Interviewer: The target is an N-acetyltransferase domain-containing protein from Bacillales: MIIEINNKNKSEAEQILEIQIPSYKVEAELIQFDRIPRLFDTIQDLQECDETFYGYYVEGNLAGFISYMSMDESINICRMVVHPDHFNKGIASALLNHVLTTQKHAKSFIVQTGTANQPAVNLYEKHGFIEHKQDEIAEGIFLTQLIKYSN

The starting nanobody, numbered sequentially, is: QVQLQESGGGLVQAGGSLRLSCAASGSISSAYALGWYRQAPGKEREFVAGILRPGVTFYADSVKGRFTISRDNAKNTVYLQMNSLKPEDTAVYYCAVALRYDSAYAAYLPSAYDYWGQGTQVTVSS

This is the structural model for those sequences.
Amino acid sequence: MIIEINNKNKSEAEQILEIQIPSYKVEAELIQFDRIPRLFDTIQDLQECDETFYGYYVEGNLAGFISYMSMDESINICRMVVHPDHFNKGIASALLNHVLTTQKHAKSFIVQTGTANQPAVNLYEKHGFIEHKQDEIAEGIFLTQLIKYSN
Amino acid sequence: QVQLQESGGGLVQAGGSLRLSCAASGSISSAYALGWYRQAPGKEREFVAGILRPGVTFYADSVKGRFTISRDNAKNTVYLQMNSLKPEDTAVYYCAVALRYDSAYAAYLPSAYDYWGQGTQVTVSS
Repeated sequence: MIIEINNKNKSEAEQILEIQIPSYKVEAELIQFDRIPRLFDTIQDLQECDETFYGYYVEGNLAGFISYMSMDESINICRMVVHPDHFNKGIASALLNHVLTTQKHAKSFIVQTGTANQPAVNLYEKHGFIEHKQDEIAEGIFLTQLIKYSN
Repeated sequence: QVQLQESGGGLVQAGGSLRLSCAASGSISSAYALGWYRQAPGKEREFVAGILRPGVTFYADSVKGRFTISRDNAKNTVYLQMNSLKPEDTAVYYCAVALRYDSAYAAYLPSAYDYWGQGTQVTVSS
């Protein structure tokens, strides 16, 4: 079931980090870039951030989560995390759909991911996101920004 | 609103050192990222160094091992210690603050930074 996570609670923030680190390590390997800032998050960083978190639970355990921030008339999807043991079970799609349907008042949804993270790019494109731009963050390492417009 | 003012630039001979300071008008203790960028004449602004709120640092390959970013939250100041300076380090150096952390890669993207200083010139003579 998809349930809002209280990231200000220490135990819930610990659960977030337990799956966030393994998930971003997979992205680091896919894009060949190992200094992704979210690999260095602390419990305090999670407790103090202004993002809204929703978790997907399997038998009482957090299997994945999505986070976002409202920015005027846009929603910025800040994190999309699924524990590697739960890949290919539709969890990322379910989390994404939850945000898209519950935040339908937004004019657009924005996300960034490593350009070489093809599974993530494919996921967003399947949900109507369109590549908007790419940015180089290190020699040969690119990020893709994708945008979905509600209308 | 955060206003940033860089200082400590100047002329230095190759092999020398400089320490840049960036004073903020508001608290930087809650900022997600602080960064230094530089722009040489005729070139685009490029990332030099970044520091995240927990203290983790990131450096461009061209300065790694020579430059050190640090912060002093009590003084609302971020620093860039530049050692073993080379003529190719000649540029205007800008500090920047990102108040929010809305992308996994925000520390590396100039677009993620909300406030920028006016810059300080660093000139390294051969």

Designer: All structures and binding changes here are computational predictions, not observations.

Interviewer: How does the binder fare with Tyr101Thr and Ala107Asp in CDR3?

Designer: It ranks worse. Both original residues meet target Pro37, Ala107 only lightly. The candidate cannot be placed reliably, so contacts offer no explanation.

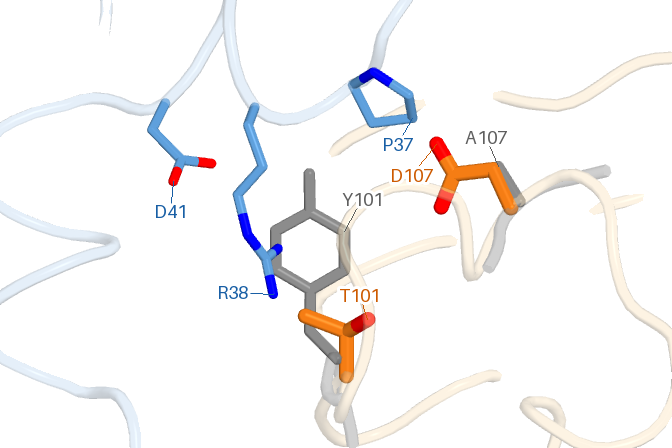
Tyr101Thr and Ala107Asp near target Pro37 and Arg38, with old side chains gray, new ones orange and target residues blue. Here and below, any dashes link polar atoms that lie close in one sampled model; the text counts only contacts that most of the models share.

Interviewer: What about Ala104Val, in the same loop?

Designer: Computed binding goes down. Alanine rests against target Tyr24 and Arg38, while valine keeps only Arg38, perhaps because its branch fits poorly.

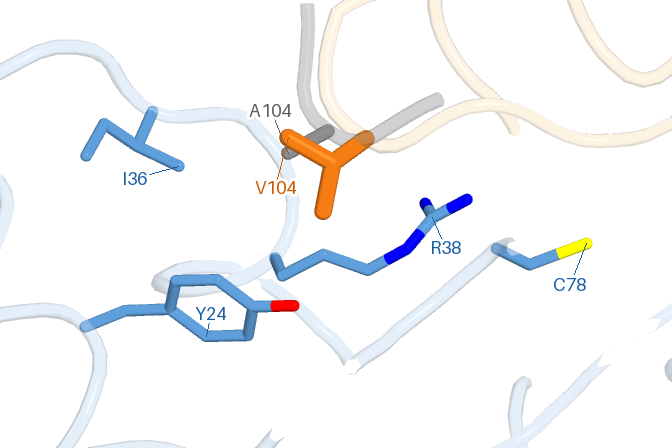
Ala104Val beside target Tyr24 and Arg38.

Interviewer: And Tyr32Arg in CDR1?

Designer: It ranks better and becomes the running best. Tyrosine lies against target Cys49; arginine forms salt bridges with target Asp45 and Glu48 and hydrogen-bonds to the latter's backbone. Positive charge plausibly suits this acidic patch.

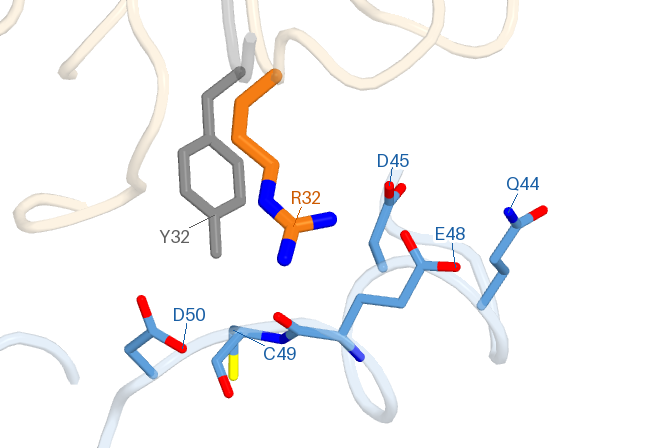
Tyr32Arg facing target Asp45, Glu48 and Cys49.

Interviewer: What do Ser103Asn and Ala107Met do in CDR3?

Designer: Computed binding goes up sharply, and both carry forward. Asparagine keeps serine's hydrogen bonds to target Arg38 and Gln112 and adds packing against Gln112. Methionine, like alanine, only grazes target Pro37. The added packing may matter, but neither substitution is tested alone.

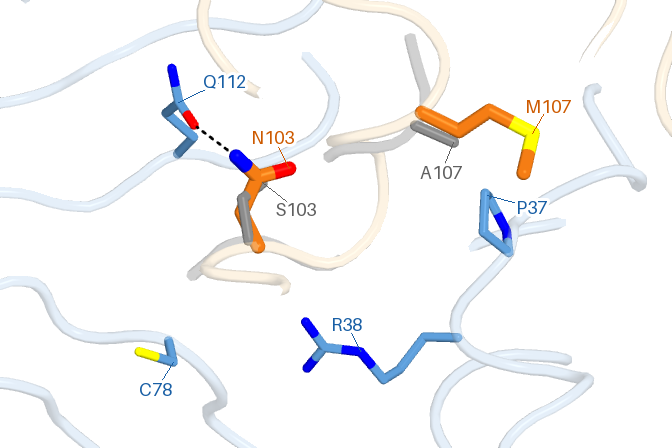
Ser103Asn and Ala107Met with target Pro37, Arg38 and Gln112.

Interviewer: How about Arg100Lys with Tyr105Ile, also in CDR3?

Designer: The pair ranks far worse. Lysine preserves the contact with target Met69. Isoleucine still meets target Ile36, Ile137 and Leu143, but loses tyrosine's contacts with Glu27 and Ile31. It may be too small to span this largely hydrophobic surface.

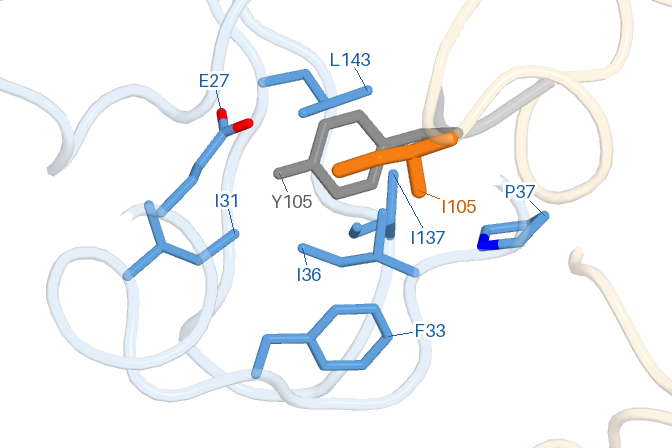
Tyr105Ile among target Glu27, Ile31, Ile36 and Leu143.

Interviewer: Suppose Phe58Glu in CDR2 joins Tyr101Phe and Tyr108Ile in CDR3?

Designer: That is predicted to be strongly deleterious. Glutamate gains a salt bridge to target Arg35 but gives up Pro37 and Phe40. Binder residue 101 shifts from target Pro37 to Asn76. Isoleucine retains target Ile137, losing Phe33, Pro37 and a hydrogen bond to Arg35's backbone. Uncovering that proline may be costly.

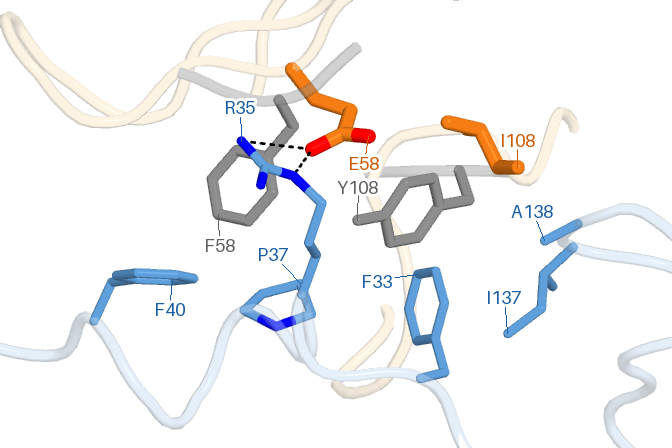
Tyr108Ile and Phe58Glu with target Phe33, Arg35, Pro37 and Phe40.

Interviewer: And Phe58Asn, Tyr105Leu and Tyr108Leu together?

Designer: They underperform badly in silico. Three rings that cover hydrophobic target residues disappear, but without a dependable structure the new contacts are unknown.

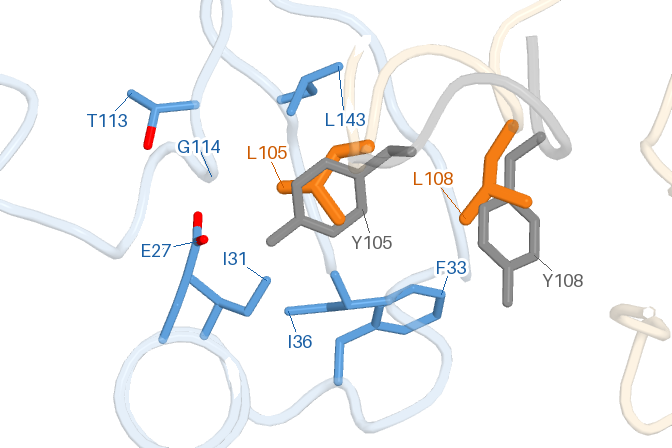
Tyr105Leu and Tyr108Leu near target Ile31, Phe33 and Ile36.

Interviewer: What happens with Arg32Lys and Phe58Leu?

Designer: They are expected to hurt. Lysine has no stable contact where arginine engages target Asp45, Glu48 and Cys49. Leucine here keeps phenylalanine's target partners, Arg35, Pro37 and Phe40, though either substitution could contribute.

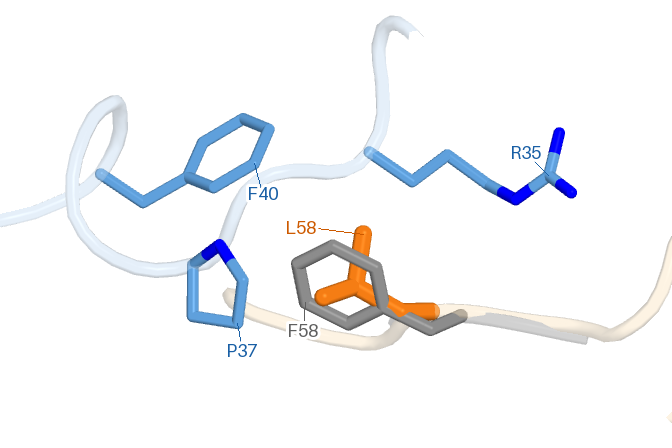
Phe58Leu against target Arg35, Pro37 and Phe40.

Interviewer: What of Arg53His in CDR2, with Tyr101Gly and Tyr108Pro?

Designer: Computed binding drops steeply. The original residues supply salt bridges to target Asp45 and Glu48 and packing around Pro37. Glycine and proline might also reshape CDR3, but the modelled arrangement is too uncertain to say.

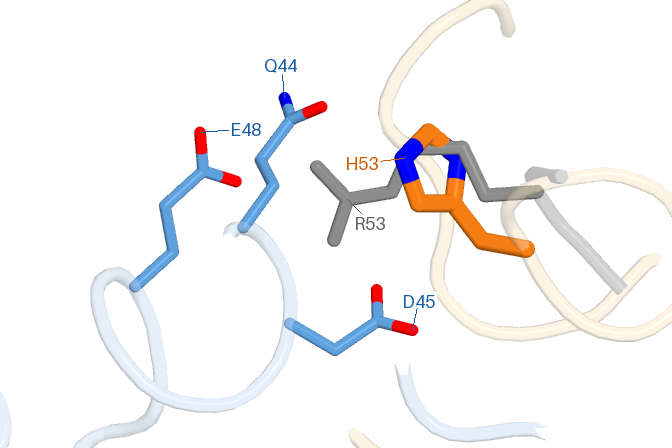
Arg53His, overlaid on the earlier design's pose, near target Asp45 and Glu48.

Interviewer: How do Arg100Lys and Tyr101Asp compare?

Designer: They are predicted to be neutral and are not kept. Lysine again holds target Met69. Aspartate trades packing against target Pro37 for a salt bridge and backbone hydrogen bond to Arg38, but sits near negatively charged Asp41. These effects may cancel.

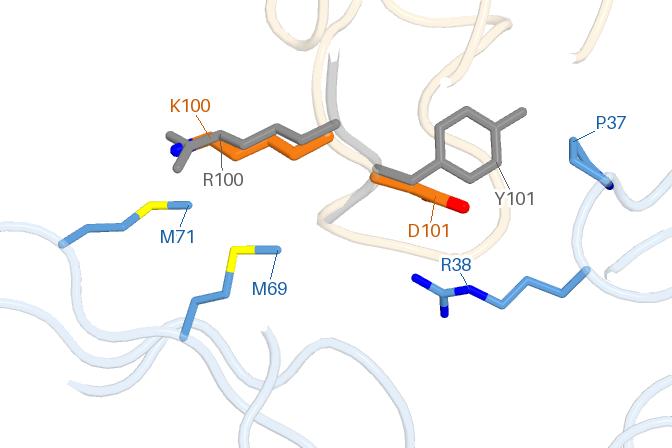
Tyr101Asp and Arg100Lys with target Pro37, Arg38 and Met69.

Interviewer: And Tyr108Leu alone?

Designer: It ranks far worse. Leucine reaches target Phe33 and Ile137 but loses Pro37 and the hydrogen bond to Arg35's backbone. Tyrosine's reach and hydroxyl appear to offer something hydrophobicity alone cannot.

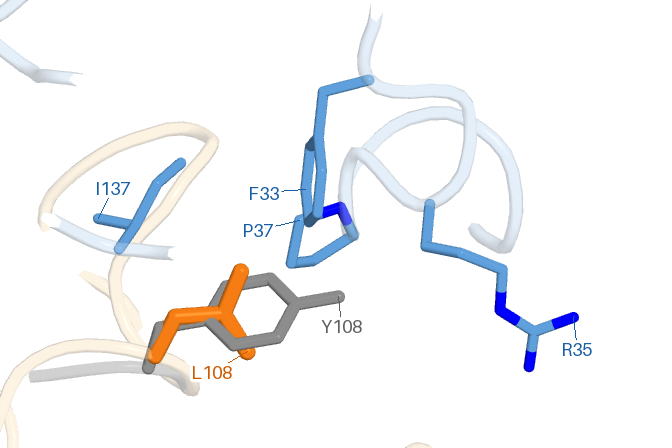
Tyr108Leu among target Phe33, Arg35, Pro37 and Ile137.

Interviewer: What does Ala104Leu do?

Designer: It underperforms in silico. Leucine adds target Ile36 to alanine's contacts, but binder Asn103 loses its backbone hydrogen bond to target Arg38, and binder Tyr105 its packing against target Glu27. As with valine, extra bulk seems to disturb the neighbours.

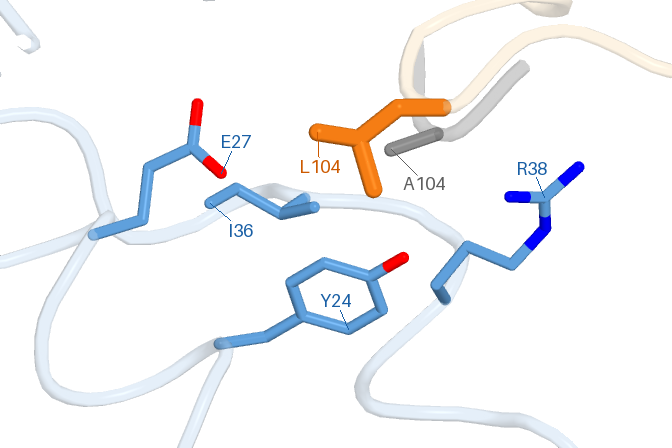
Ala104Leu beside target Tyr24, Ile36 and Arg38.

Interviewer: And Phe58Leu by itself?

Designer: Computed binding falls a long way. Leucine keeps target Arg35 and Phe40 but loses Pro37, and binder Thr57 loses its backbone hydrogen bond to target Arg35. A flat ring probably fits better. Leucine does retain Pro37 when paired with Arg32Lys, which might explain that candidate's smaller decline.

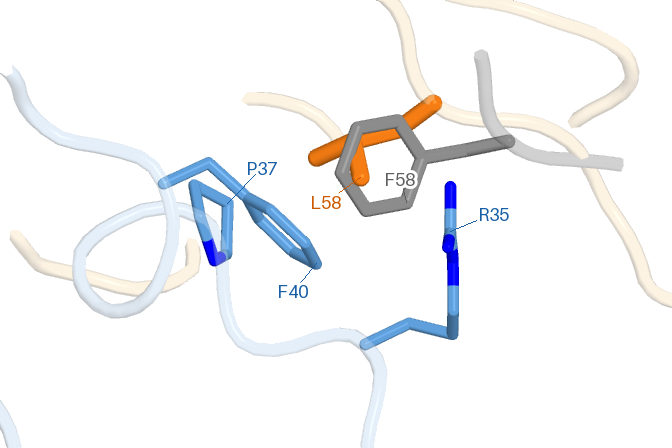
Phe58Leu with target Arg35, Pro37 and Phe40.

Interviewer: What about Pro54Asn in CDR2, with Asp102Pro and Tyr105Phe in CDR3?

Designer: This candidate outperforms the running best in silico and replaces it. Asn54 exchanges proline's contact with target Thr42 for hydrogen bonds to target Asp45 and the Phe40 backbone. Pro102 keeps the backbone hydrogen bond to target Asn76. Phe105 loses the hydrogen bond to target Glu27, but retains the ring's packing and adds target Phe33. Elsewhere, binder Asp61 gains a salt bridge to target Arg35, while binder Arg32 and Arg53 lose theirs to target Asp45. No single substitution can take the credit.

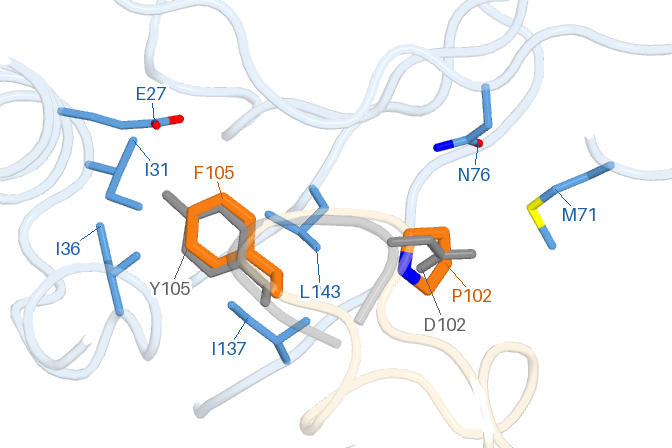
Tyr105Phe and Asp102Pro with target Glu27, Ile31, Ile36 and Asn76.

Interviewer: How does Tyr101Met fare?

Designer: It is predicted to be beneficial and carries forward. Both residues lie against target Pro37 and make a backbone hydrogen bond to Arg38, so these contacts don't explain the gain. Flexible methionine may simply settle more easily.

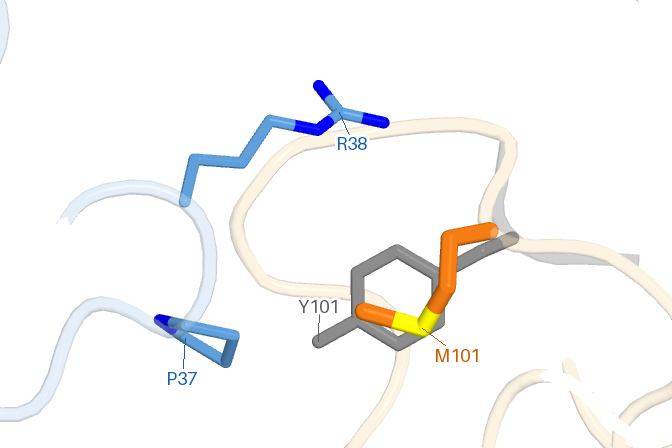
Tyr101Met beside target Pro37 and Arg38.

Interviewer: And Arg32His?

Designer: It ranks about the same, so arginine stays. Histidine keeps target Cys49 but loses Glu48. Arginine forms no salt bridge in this running best, which may be why replacing it matters little.

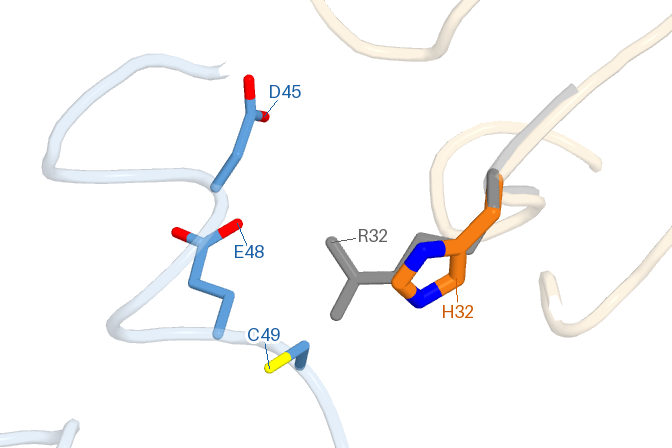
Arg32His near target Asp45, Glu48 and Cys49.

Interviewer: Which design is best overall?

Designer: The one carrying Tyr32Arg, Pro54Asn, Tyr101Met, Asp102Pro, Ser103Asn, Tyr105Phe and Ala107Met. It ranks far better than the start, with a confidently predicted interface: QVQLQESGGGLVQAGGSLRLSCAASGSISSARALGWYRQAPGKEREFVAGILRNGVTFYADSVKGRFTISRDNAKNTVYLQMNSLKPEDTAVYYCAVALRMPNAFAMYLPSAYDYWGQGTQVTVSS

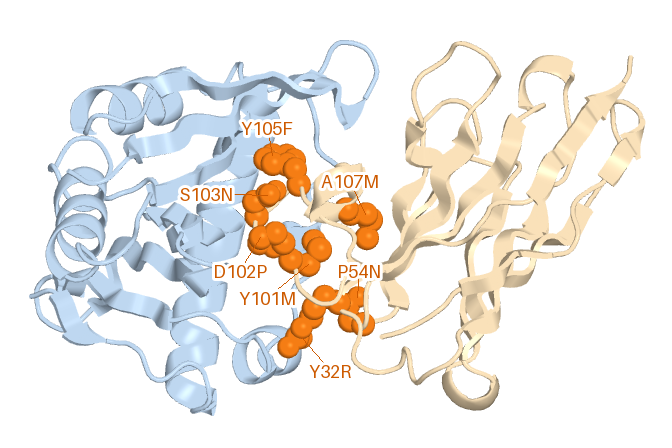
The final complex, with the target pale blue, the binder pale orange and side chains that differ from the start as orange spheres.

Interviewer: What does this target want from a binder?

Designer: The predictions favor three aromatic binder residues at the core. Phe58 covers target Arg35, Pro37 and Phe40. Tyr108 spans target Phe33, Pro37 and Ile137 while hydrogen-bonding to the Arg35 backbone. Phenylalanine or tyrosine at 105 meets target Ile31, Ile36 and Leu143, though that evidence comes from combined substitutions.

Around them, the predictions favor small alanine at binder position 104, methionine over tyrosine at 101, and arginine at 32 beside the acidic patch, with histidine comparable in the final design. Binder Arg53, Asn54 and Asn103 supply polar contacts whose separate value is untested. Avoid enlarging 104 or swapping the rings for aliphatic side chains, especially at 58 and 108, where even leucine sharply lowers predicted binding.